Antibody mutations at the interface with HypC

The starting design is an antibody Fv, a pair of heavy-chain and light-chain variable domains, set against the bacterial (NiFe) hydrogenase maturation protein HypC.

Target sequence: MCLAIPAKVVTIDRSMAKVDMMGNERVVSIDLVPEVTIGEYVLVHAGFAIGIIDAESAKETEELLLEVAMAYEEE

Starting design: VH: EVKLVESGPELKKPGETVKISCKASGFTSTLYTTNWVKQAPGKGLKWMGWIFTGLGMPTYADDFKGRFAFSLETSASTAYLQINNLKNEDTATYFCARLNVNNFYFEYWGQGTTLTVSS VL: DIVMTQAPATLSVTPGDRVSLSCRASQSVGRLLYWYQQKSHESPRLLLKYRTKRESGIPSRFSGSGSGSDFTLTINSVEPEDVGMYYCQNTAGSTATFGGGTKLEIK

Folding the sequences together gives this model.
């Protein structure tokens, strides 16, 4: 669906993390960003956290994506 | 200086293979996709697909599933477009472009590589 | 994939004219809509991002409008150096497709 989705890291178990992805819980791999900590934001693609971003960048990206999702619902 | 530099012009015959490179310099982040864009002579821009820098996970547009392969050489900061079994309609300029995954637009473009396929 | 349709295919104008280029998406793209200019034998140049925001260095005569799936690029007073191709693009969804382009030329 989308290129990359911001998510907040909630828990970490070895190479996997439980994240809050735009209000939905997901399990993603953190193999590419093993230094991530709980409470940080990541960009997720295809079940992988592909990078760590700050909270302000995550919020801006989320707002762009929500505009697309809301437009679809109005159809 | 942040830039993308593509390999030089190619002249090929039908049935051959070509590999076009896109070397990145000056980038401090891997949160990009490298996109490939075809422009046949006198025609518009056609998005071919992308590949995540650092990940190597390609996505191809529908018309480019088959003879086309994207790859990376991360140690050289270089992305590649390979076209197998070349056809005359592959004659075009091929651009690489980088999209920042935080803001979703093409921030940087390569200069384009001209490919001529003639029988 | 989201199909982008641009009109007109060619626009012949006189310097100083106010012109509008149309772009329509097959489904809503939100703010993920961009405009590019491409001059002969050059790489495309980003004009507007997020429907309306001019990229650094772009003259104020370029403006964007529209929402949802219907968008317009307006050149308030065309200059001779504006000759070239203009493309819209979306990055909504898992693709980054372009419209077919509008050629701007001077009479």
């Amino acid at each position: 669906m989308c290129l990359a989705i911001p998510a907040k890291v909630v828990t970490i178990d070895r190479s996997m993390a439980k994240v809050d992805m735009m209000g939905n819980e997901r399990v993603v791999s953190i193999d590419l960003v093993p230094e991530v900590t709980i409470g940080e934001y990541v960009l997720v693609h295809a079940g992988f956290a592909i990078g760590i971003i700050d909270a302000e960048s995550a919020k801006e990206t989320e707002e762009l994506l929500l505009e697309v999702a809301m437009a679809y619902e109005e159809e | 200086e942040v830039k993308l530099v593509e390999s030089g012009p190619e002249l090929k015959k039908p049935g051959e293979t070509v590999k076009i490179s896109c070397k990145a310099s000056g980038f401090t982040s891997t949160l990009y996709t490298t996109n490939w864009v075809k422009q046949a002579p006198g025609k518009g821009l056609k998005w071919m697909g992308w590949i995540f820098t650092g990940l190597g996970m390609p996505t191809y547009a529908d018309d480019f599933k088959g003879r086309f392969a994207f790859s990376l050489e991360t140690s050289a900061s270089t992305a590649y477009l390979q076209i197998n079994n070349l056809k005359n309609e592959d004659t075009a300029t091929y651009f690489c472009a980088r999209l920042n995954v935080n803001n979703f637009y093409f921030e940087y473009w390569g200069q384009g590589t001209t490919l001529t396929v003639s029988s | 994939d989201i199909v982008m349709t641009q009109a007109p295919a060619t626009l012949s104008v006189t310097p100083g004219d106010r012109v509008s280029l149309s772009c329509r998406a097959s489904q809503s793209v939100g703010r993920l809509l961009y405009w590019y200019q491409q001059k002969s034998h050059e790489s495309p140049r980003l004009l507007l991002k997020y429907r309306t925001k001019r990229e650094s260095g772009i003259p104020s005569r370029f403006s964007g409008s529209g929402s949802g799936s219907d968008f317009t690029l307006t050149i308030n007073s065309v200059e001779p150096e504006d000759v070239g191709m203009y493309y819209c693009q979306n990055t909504a969804g898992s693709t980054a497709t372009f419209g077919g382009g509008t050629k701007l030329e001077i009479k």

Residues are numbered sequentially along each chain, not by an antibody convention. All structures and outcomes here are computed, and none has been tested in the laboratory.

The heavy-chain loops cover a largely hydrophobic patch made of target Leu3, Leu32, Leu43, His45 and Ile50, and the third loop, CDR-H3, also reaches Thr61 and Leu65 on a target helix. The light chain follows that helix from Leu64 to Tyr72 and meets the target's N-terminal Met1.

1. What happens when heavy-chain Gly54 to Val is combined with heavy-chain Val101 to Leu? Prediction: Binding is computed to be much stronger, and both mutations are carried forward. In CDR-H3, Leu101 keeps the contact with target Leu3 and exchanges target Leu43 for Ala4. In CDR-H2, Val54 grazes target Leu32 and Ile50, where glycine had no consistent contact. Heavy-chain Leu31 also gains target Gly51, and heavy-chain Asn102 adds a hydrogen bond to target Thr61. Fuller coverage of the hydrophobic patch may explain the gain, but neither mutation can be credited alone.

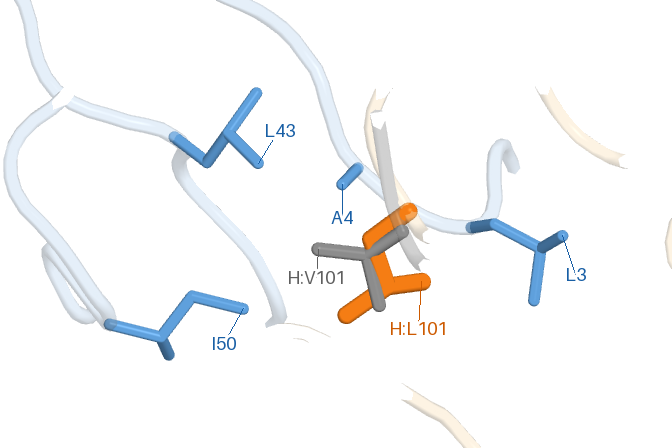
Heavy-chain Val101 to Leu, with the old side chain gray, the new one orange, and target Leu3, Ala4, Leu43 and Ile50 blue. The close-ups each come from a single predicted structure, whose polar contacts are dashed; the discussion ignores those that don't recur across predictions.

2. How does the design fare with light-chain Gly30 to Ser and Arg31 to Tyr? Prediction: Modelled binding is much weaker than for the best design so far. In CDR-L1, Arg31 lies against target Leu64 and forms a salt bridge with target Glu67, while its neighbour Gly30 skims the helix. Tyrosine cannot supply that charge, which is a plausible cause, but the variant cannot be placed reliably and its contacts are unknown.

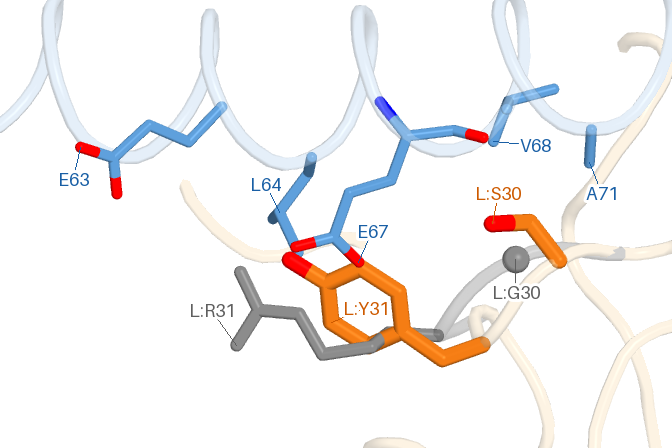
Light-chain Gly30 to Ser and Arg31 to Tyr, overlaid on the earlier design's pose near target Leu64, Glu67 and Ala71.

3. What follows from light-chain Arg31 to Ser together with Gly93 to Arg? Prediction: Predicted binding is far weaker. Light-chain Ser31 only brushes target Glu67 and Val68, and the salt bridge is gone. In CDR-L3, Arg93 has a faint contact with target Met1 in place of glycine's faint one with target Tyr72. An arginine elsewhere apparently does not replace the lost charge pair, though it may also carry a cost of its own.

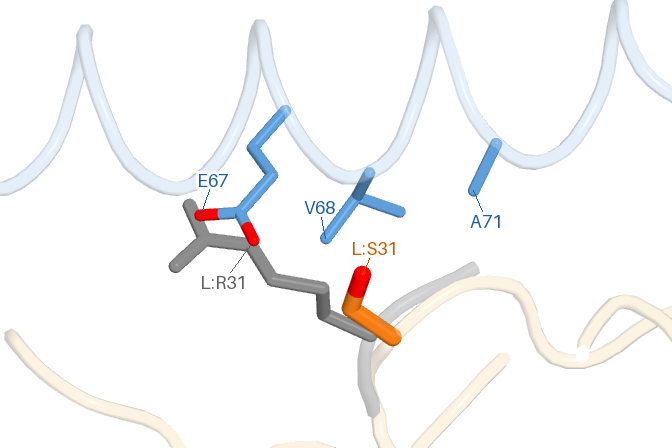
Light-chain Arg31 to Ser near target Glu67, Val68 and Ala71, with the old binder overlaid on the new pose.

4. What is the effect of heavy-chain Leu31 to Ile and Leu101 to His? Prediction: Much weaker binding is expected. Before the change, Leu31 in CDR-H1 rests on target Leu43, Ile50 and Gly51, and heavy-chain Leu101 on target Leu3. Isoleucine branches closer to the backbone and histidine is more polar, so either could suit this patch poorly. The variant has no dependable pose to show which.

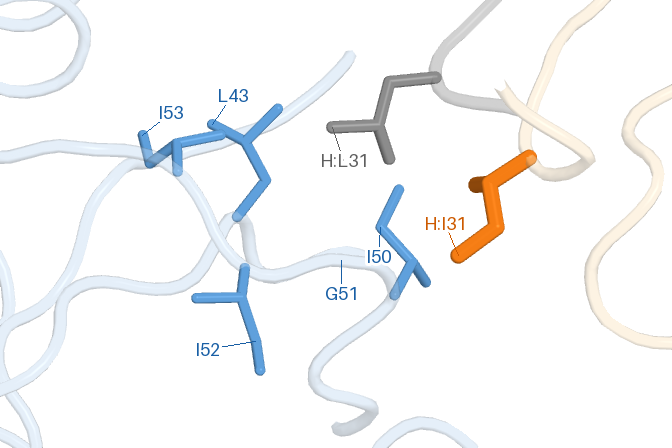
Heavy-chain Leu31 to Ile, superimposed on the earlier design's pose beside target Leu43, Ile50 and Gly51.

5. How do heavy-chain Met57 to Glu and Asn102 to Val compare with the best design so far? Prediction: They give stronger predicted binding, and both are kept. In CDR-H2, Met57 has no consistent contact by this stage, whereas Glu57 hydrogen-bonds to target His45. Heavy-chain Val102 gives up one hydrogen bond to target Thr61 but retains the backbone one and settles against target Ser57. Heavy-chain Leu101 loses target Ala4. Either the new polar pairing or the valine's fit could account for the gain.

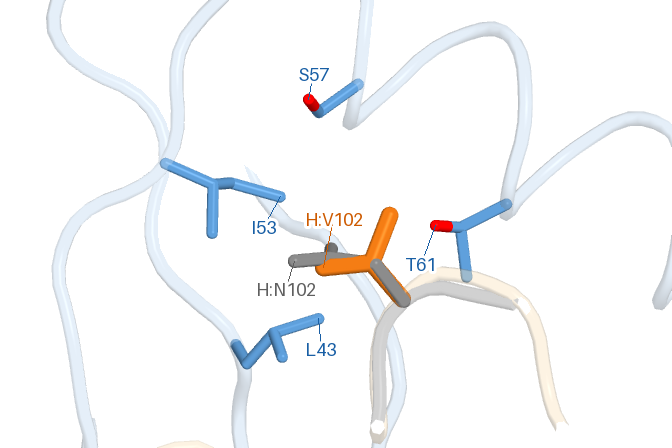
Heavy-chain Asn102 to Val, with target Leu43, Ile53, Ser57 and Thr61.

6. What comes of heavy-chain Phe104 to Thr with light-chain Arg31 to Trp? Prediction: Computed binding is far weaker. Phe104 in CDR-H3 leans on target Thr61 and Leu65, and light-chain Arg31 pairs with target Glu67. The mutations remove both a large hydrophobic side chain and a charge facing the helix. Either loss could matter, but the new arrangement is too uncertain to read.

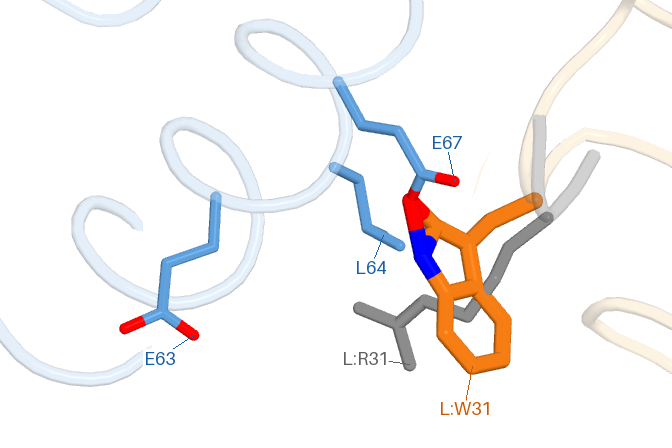
Light-chain Arg31 to Trp, with target Glu63, Leu64 and Glu67.

7. What does light-chain Ser94 to Asp do? Prediction: Expected binding stays about the same, and the mutation is not kept. In CDR-L3, serine only skims target Met1 and Cys2, while aspartate hydrogen-bonds to the backbone of both and rests against Met1. Heavy-chain Leu101 also regains target Ala4. The cost of taking water away from a carboxylate may offset the new bonds.

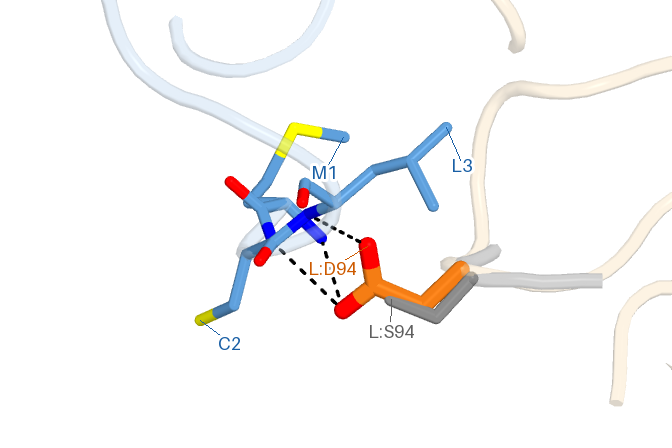
Light-chain Ser94 to Asp, beside target Met1, Cys2 and Leu3.

8. How does the design respond to heavy-chain Leu101 to Phe? Prediction: Binding is modelled as much weaker. Leucine contacts target Leu3, and the ring extends that reach to target Leu43 and Ile50. However, heavy-chain Phe52 loses target Ile50 and light-chain Ser28 loses a hydrogen bond to target Glu75, although light-chain Arg31 gains a backbone hydrogen bond to target Glu67. The larger side chain seems to win its contacts by disturbing the fit elsewhere.

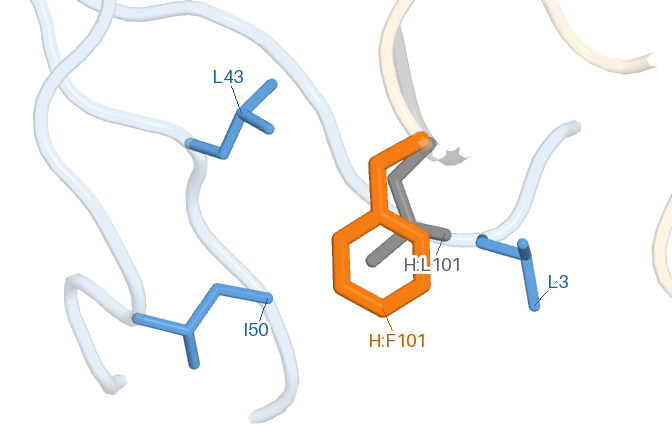
Heavy-chain Leu101 to Phe, with target Leu3, Leu43 and Ile50.

9. What happens with light-chain Tyr50 to Val? Prediction: Predicted binding is weaker. The tyrosine in CDR-L2 lies against target Leu64, which the shorter valine hardly reaches, and heavy-chain Leu99 loses its contact with target Leu3. This position probably needs enough length to cover the leucine on the helix.

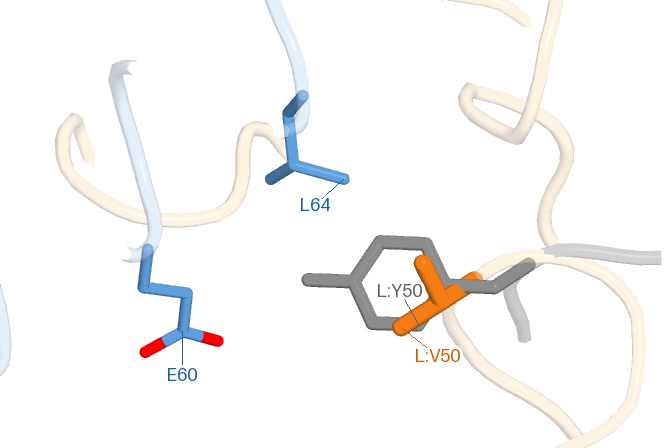
Light-chain Tyr50 to Val, near target Glu60 and Leu64.

10. What is the result of heavy-chain Asn103 to Ser? Prediction: Computed binding is essentially unchanged, so asparagine stays. Both side chains make only glancing contact with target Leu64, and although heavy-chain Val102 loses target Ser57, no clear penalty follows. This peripheral CDR-H3 position appears to accept either small polar residue.

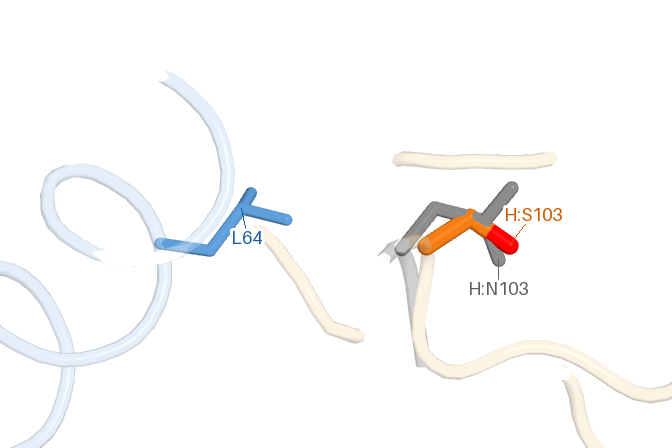
Heavy-chain Asn103 to Ser, next to target Leu64.

11. How does heavy-chain Leu31 to Phe fare? Prediction: The design is expected to bind much more weakly. Leucine covers target Leu43, Ile50 and Gly51, whereas phenylalanine leaves Ile50 and spreads to target Ile52 and Ile53. Heavy-chain Leu101 gains target Ala4, but light-chain Ser28 loses target Ala71 and its hydrogen bond to target Glu75. Changes in the other chain suggest that the ring alters how the whole antibody sits.

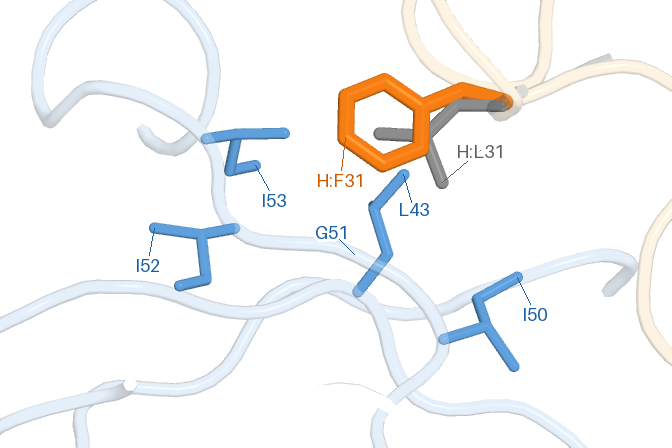
Heavy-chain Leu31 to Phe, with target Leu43, Ile50, Gly51, Ile52 and Ile53.

12. What follows from heavy-chain Phe104 to Leu? Prediction: Modelled binding is stronger, and this becomes the best design so far. Phenylalanine contacts target Thr61 and Leu65, while leucine sits against target Leu64 and Leu65. A branched aliphatic side chain may nest against these adjacent leucines better than a flat ring does. Because the mutation is made alone, the gain belongs to it.

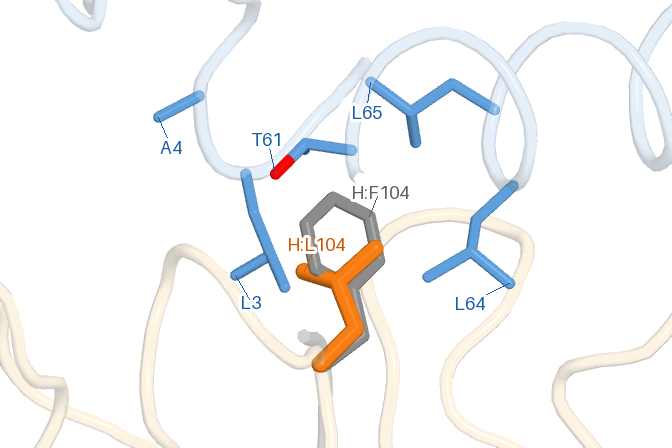
Heavy-chain Phe104 to Leu, near target Thr61, Leu64 and Leu65.

13. What does heavy-chain Leu101 to Arg do? Prediction: It makes predicted binding far weaker. Arginine leaves target Leu3 for target His45 and Ile50, hydrogen-bonding to the histidine. Meanwhile heavy-chain Phe52, Val54 and Leu55 lose target Leu3, Ile50 and Leu32, respectively. A long, charged side chain probably disrupts the hydrophobic cluster by more than its hydrogen bond repays.

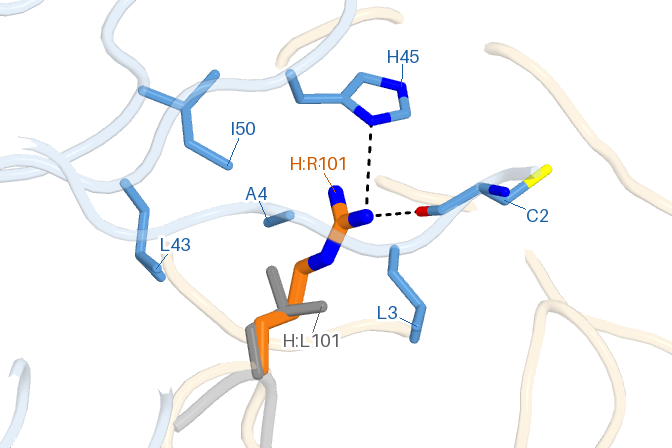
Heavy-chain Leu101 to Arg, among target Leu3, Leu43, His45 and Ile50.

14. What is the effect of heavy-chain Phe52 to Gly? Prediction: Weaker binding is expected. The ring in CDR-H2 spans target Leu3, His45 and Ile50, and glycine makes no lasting contact in its place. Light-chain Ser28 also stops resting against target Glu75. Removing the side chain likely leaves part of the hydrophobic patch uncovered.

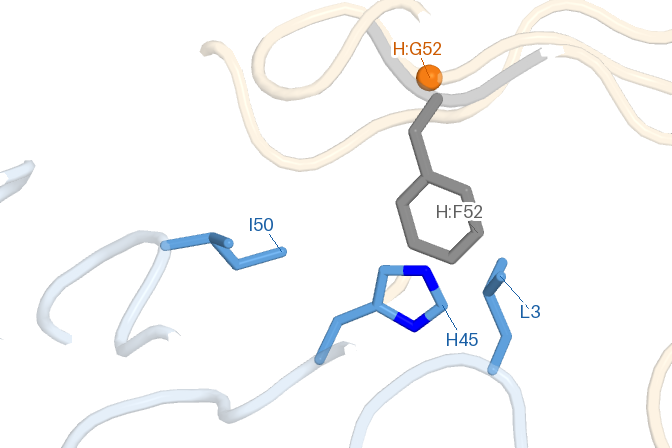
Heavy-chain Phe52 to Gly, with target Leu3, His45 and Ile50.

15. How does the design respond to heavy-chain Leu99 to Tyr with light-chain Tyr50 to Leu? Prediction: Binding is computed to be about level with the best design so far, and neither mutation is adopted. Heavy-chain Tyr99 contacts target Met1 instead of Leu3, while light-chain Leu50 still reaches target Leu64. Gains elsewhere, including a backbone hydrogen bond between light-chain Gly93 and target Met1, accompany losses such as light-chain Leu32's contact with target Leu64. Leucine may supply the reach that valine lacks at light-chain position 50, though the two mutations could also be cancelling out.

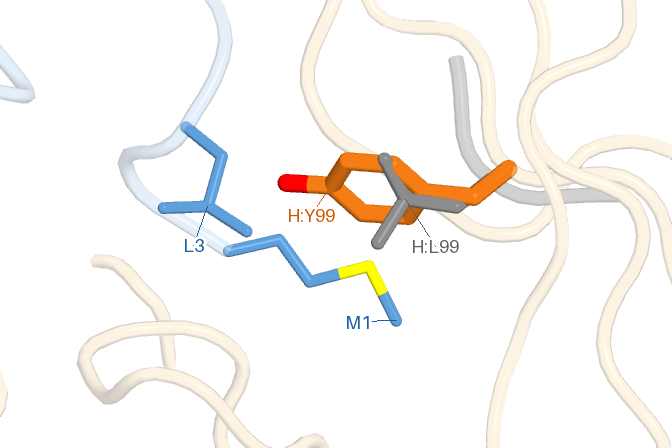
Heavy-chain Leu99 to Tyr, beside target Met1 and Leu3.

16. What comes of heavy-chain Val102 to Asn with light-chain Ala92 to Val? Prediction: The pair weakens predicted binding. Heavy-chain Asn102 keeps the backbone hydrogen bond to target Thr61 but loses target Ser57. Light-chain Val92 meets target Val68, as alanine does. Heavy-chain Leu104 comes away from target Leu64 and Leu65, and heavy-chain Val54 from target Ile50. The helix may be seated less well, and either mutation could be responsible.

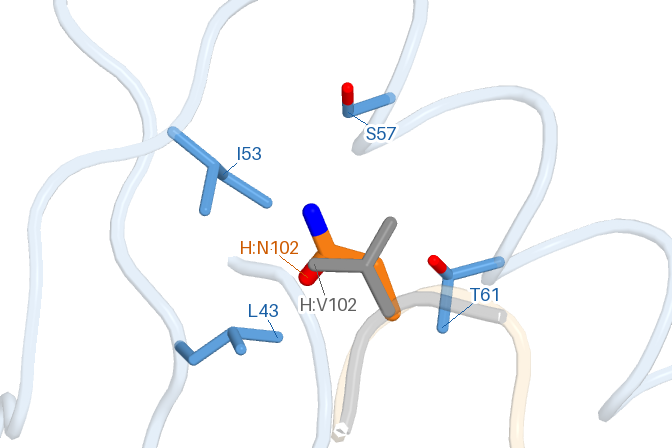
Heavy-chain Val102 to Asn, with target Leu43, Ile53, Ser57 and Thr61.

17. What happens with heavy-chain Phe52 to Ile and Leu55 to Ile? Prediction: Modelled binding hardly changes, and the pair is not kept. Heavy-chain Ile52 holds target Leu3 and His45 but not Ile50. Heavy-chain Ile55 merely grazes target Leu32 and His45, where leucine rests on target Leu32 and Ile50, and heavy-chain Leu99 loses target Leu3. The thinner contacts do not explain the level result, though isoleucine, unlike glycine, preserves some hydrophobic cover at heavy-chain position 52.

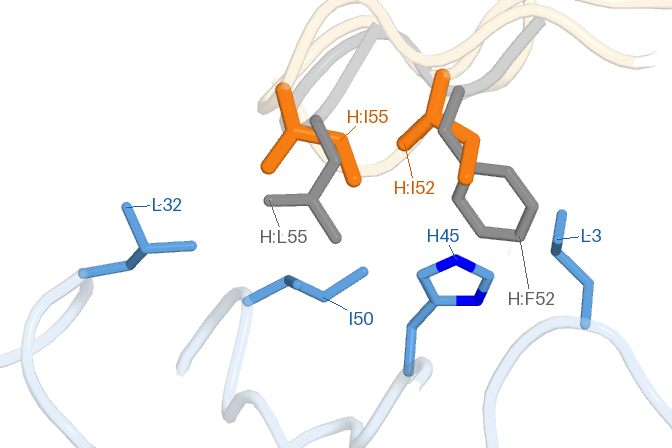
Heavy-chain Phe52 to Ile and Leu55 to Ile, with target Leu3, Leu32, His45 and Ile50.

18. How do light-chain Gly30 to Trp and Ala92 to Leu fare? Prediction: Expected binding is much weaker. Light-chain Trp30 lies on target Ala71 and Glu74, where glycine only skims the helix, and light-chain Leu92 keeps target Val68. Yet heavy-chain Leu104 loses target Leu65, and light-chain Ser28 loses target Ala71 and a backbone hydrogen bond to target Glu75. Added bulk at either position may push the helix out of place.

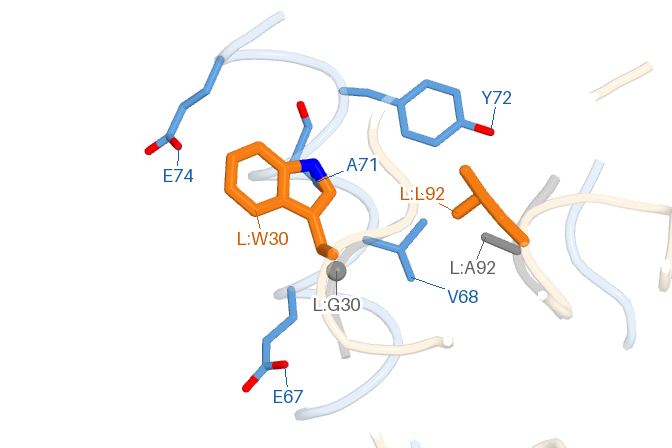
Light-chain Gly30 to Trp and Ala92 to Leu, near target Val68, Ala71 and Glu74.

The best design overall is design 12, with much stronger predicted binding than the start. It carries heavy-chain Gly54 to Val, Met57 to Glu, Val101 to Leu, Asn102 to Val and Phe104 to Leu, and its light chain is unchanged.

Final design: VH: EVKLVESGPELKKPGETVKISCKASGFTSTLYTTNWVKQAPGKGLKWMGWIFTVLGEPTYADDFKGRFAFSLETSASTAYLQINNLKNEDTATYFCARLNLVNLYFEYWGQGTTLTVSS VL: DIVMTQAPATLSVTPGDRVSLSCRASQSVGRLLYWYQQKSHESPRLLLKYRTKRESGIPSRFSGSGSGSDFTLTINSVEPEDVGMYYCQNTAGSTATFGGGTKLEIK

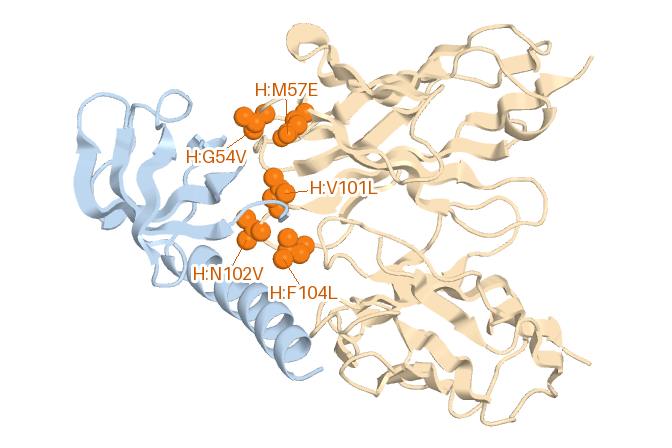
The whole final complex, with the target pale blue, the binder pale orange and the side chains that differ from the start as orange spheres.

Over the target patch around Leu3, Leu43 and Ile50, the predictions favor hydrophobic side chains of well-matched size. They prefer leucine at heavy-chain positions 31 and 101 and a substantial nonpolar residue at heavy-chain position 52, supported by heavy-chain Trp50, Val54, Leu55 and Leu99. Heavy-chain Glu57, facing target His45, and heavy-chain Val102, facing target Ser57 and Thr61, are favored as a pair.

Along the target helix, the predictions favor heavy-chain Leu104 against target Leu64 and Leu65, and a side chain at light-chain position 50 long enough to reach target Leu64. They also point to keeping light-chain Arg31 opposite target Glu67 and leaving light-chain Gly30 and Ala92 small, although that evidence comes only from paired mutations.

They disfavor phenylalanine at heavy-chain position 31 or 101, arginine at heavy-chain position 101, glycine at heavy-chain position 52 and valine at light-chain position 50. An added contact or hydrogen bond does not by itself strengthen predicted binding, so each mutation is best judged by how both chains sit afterward.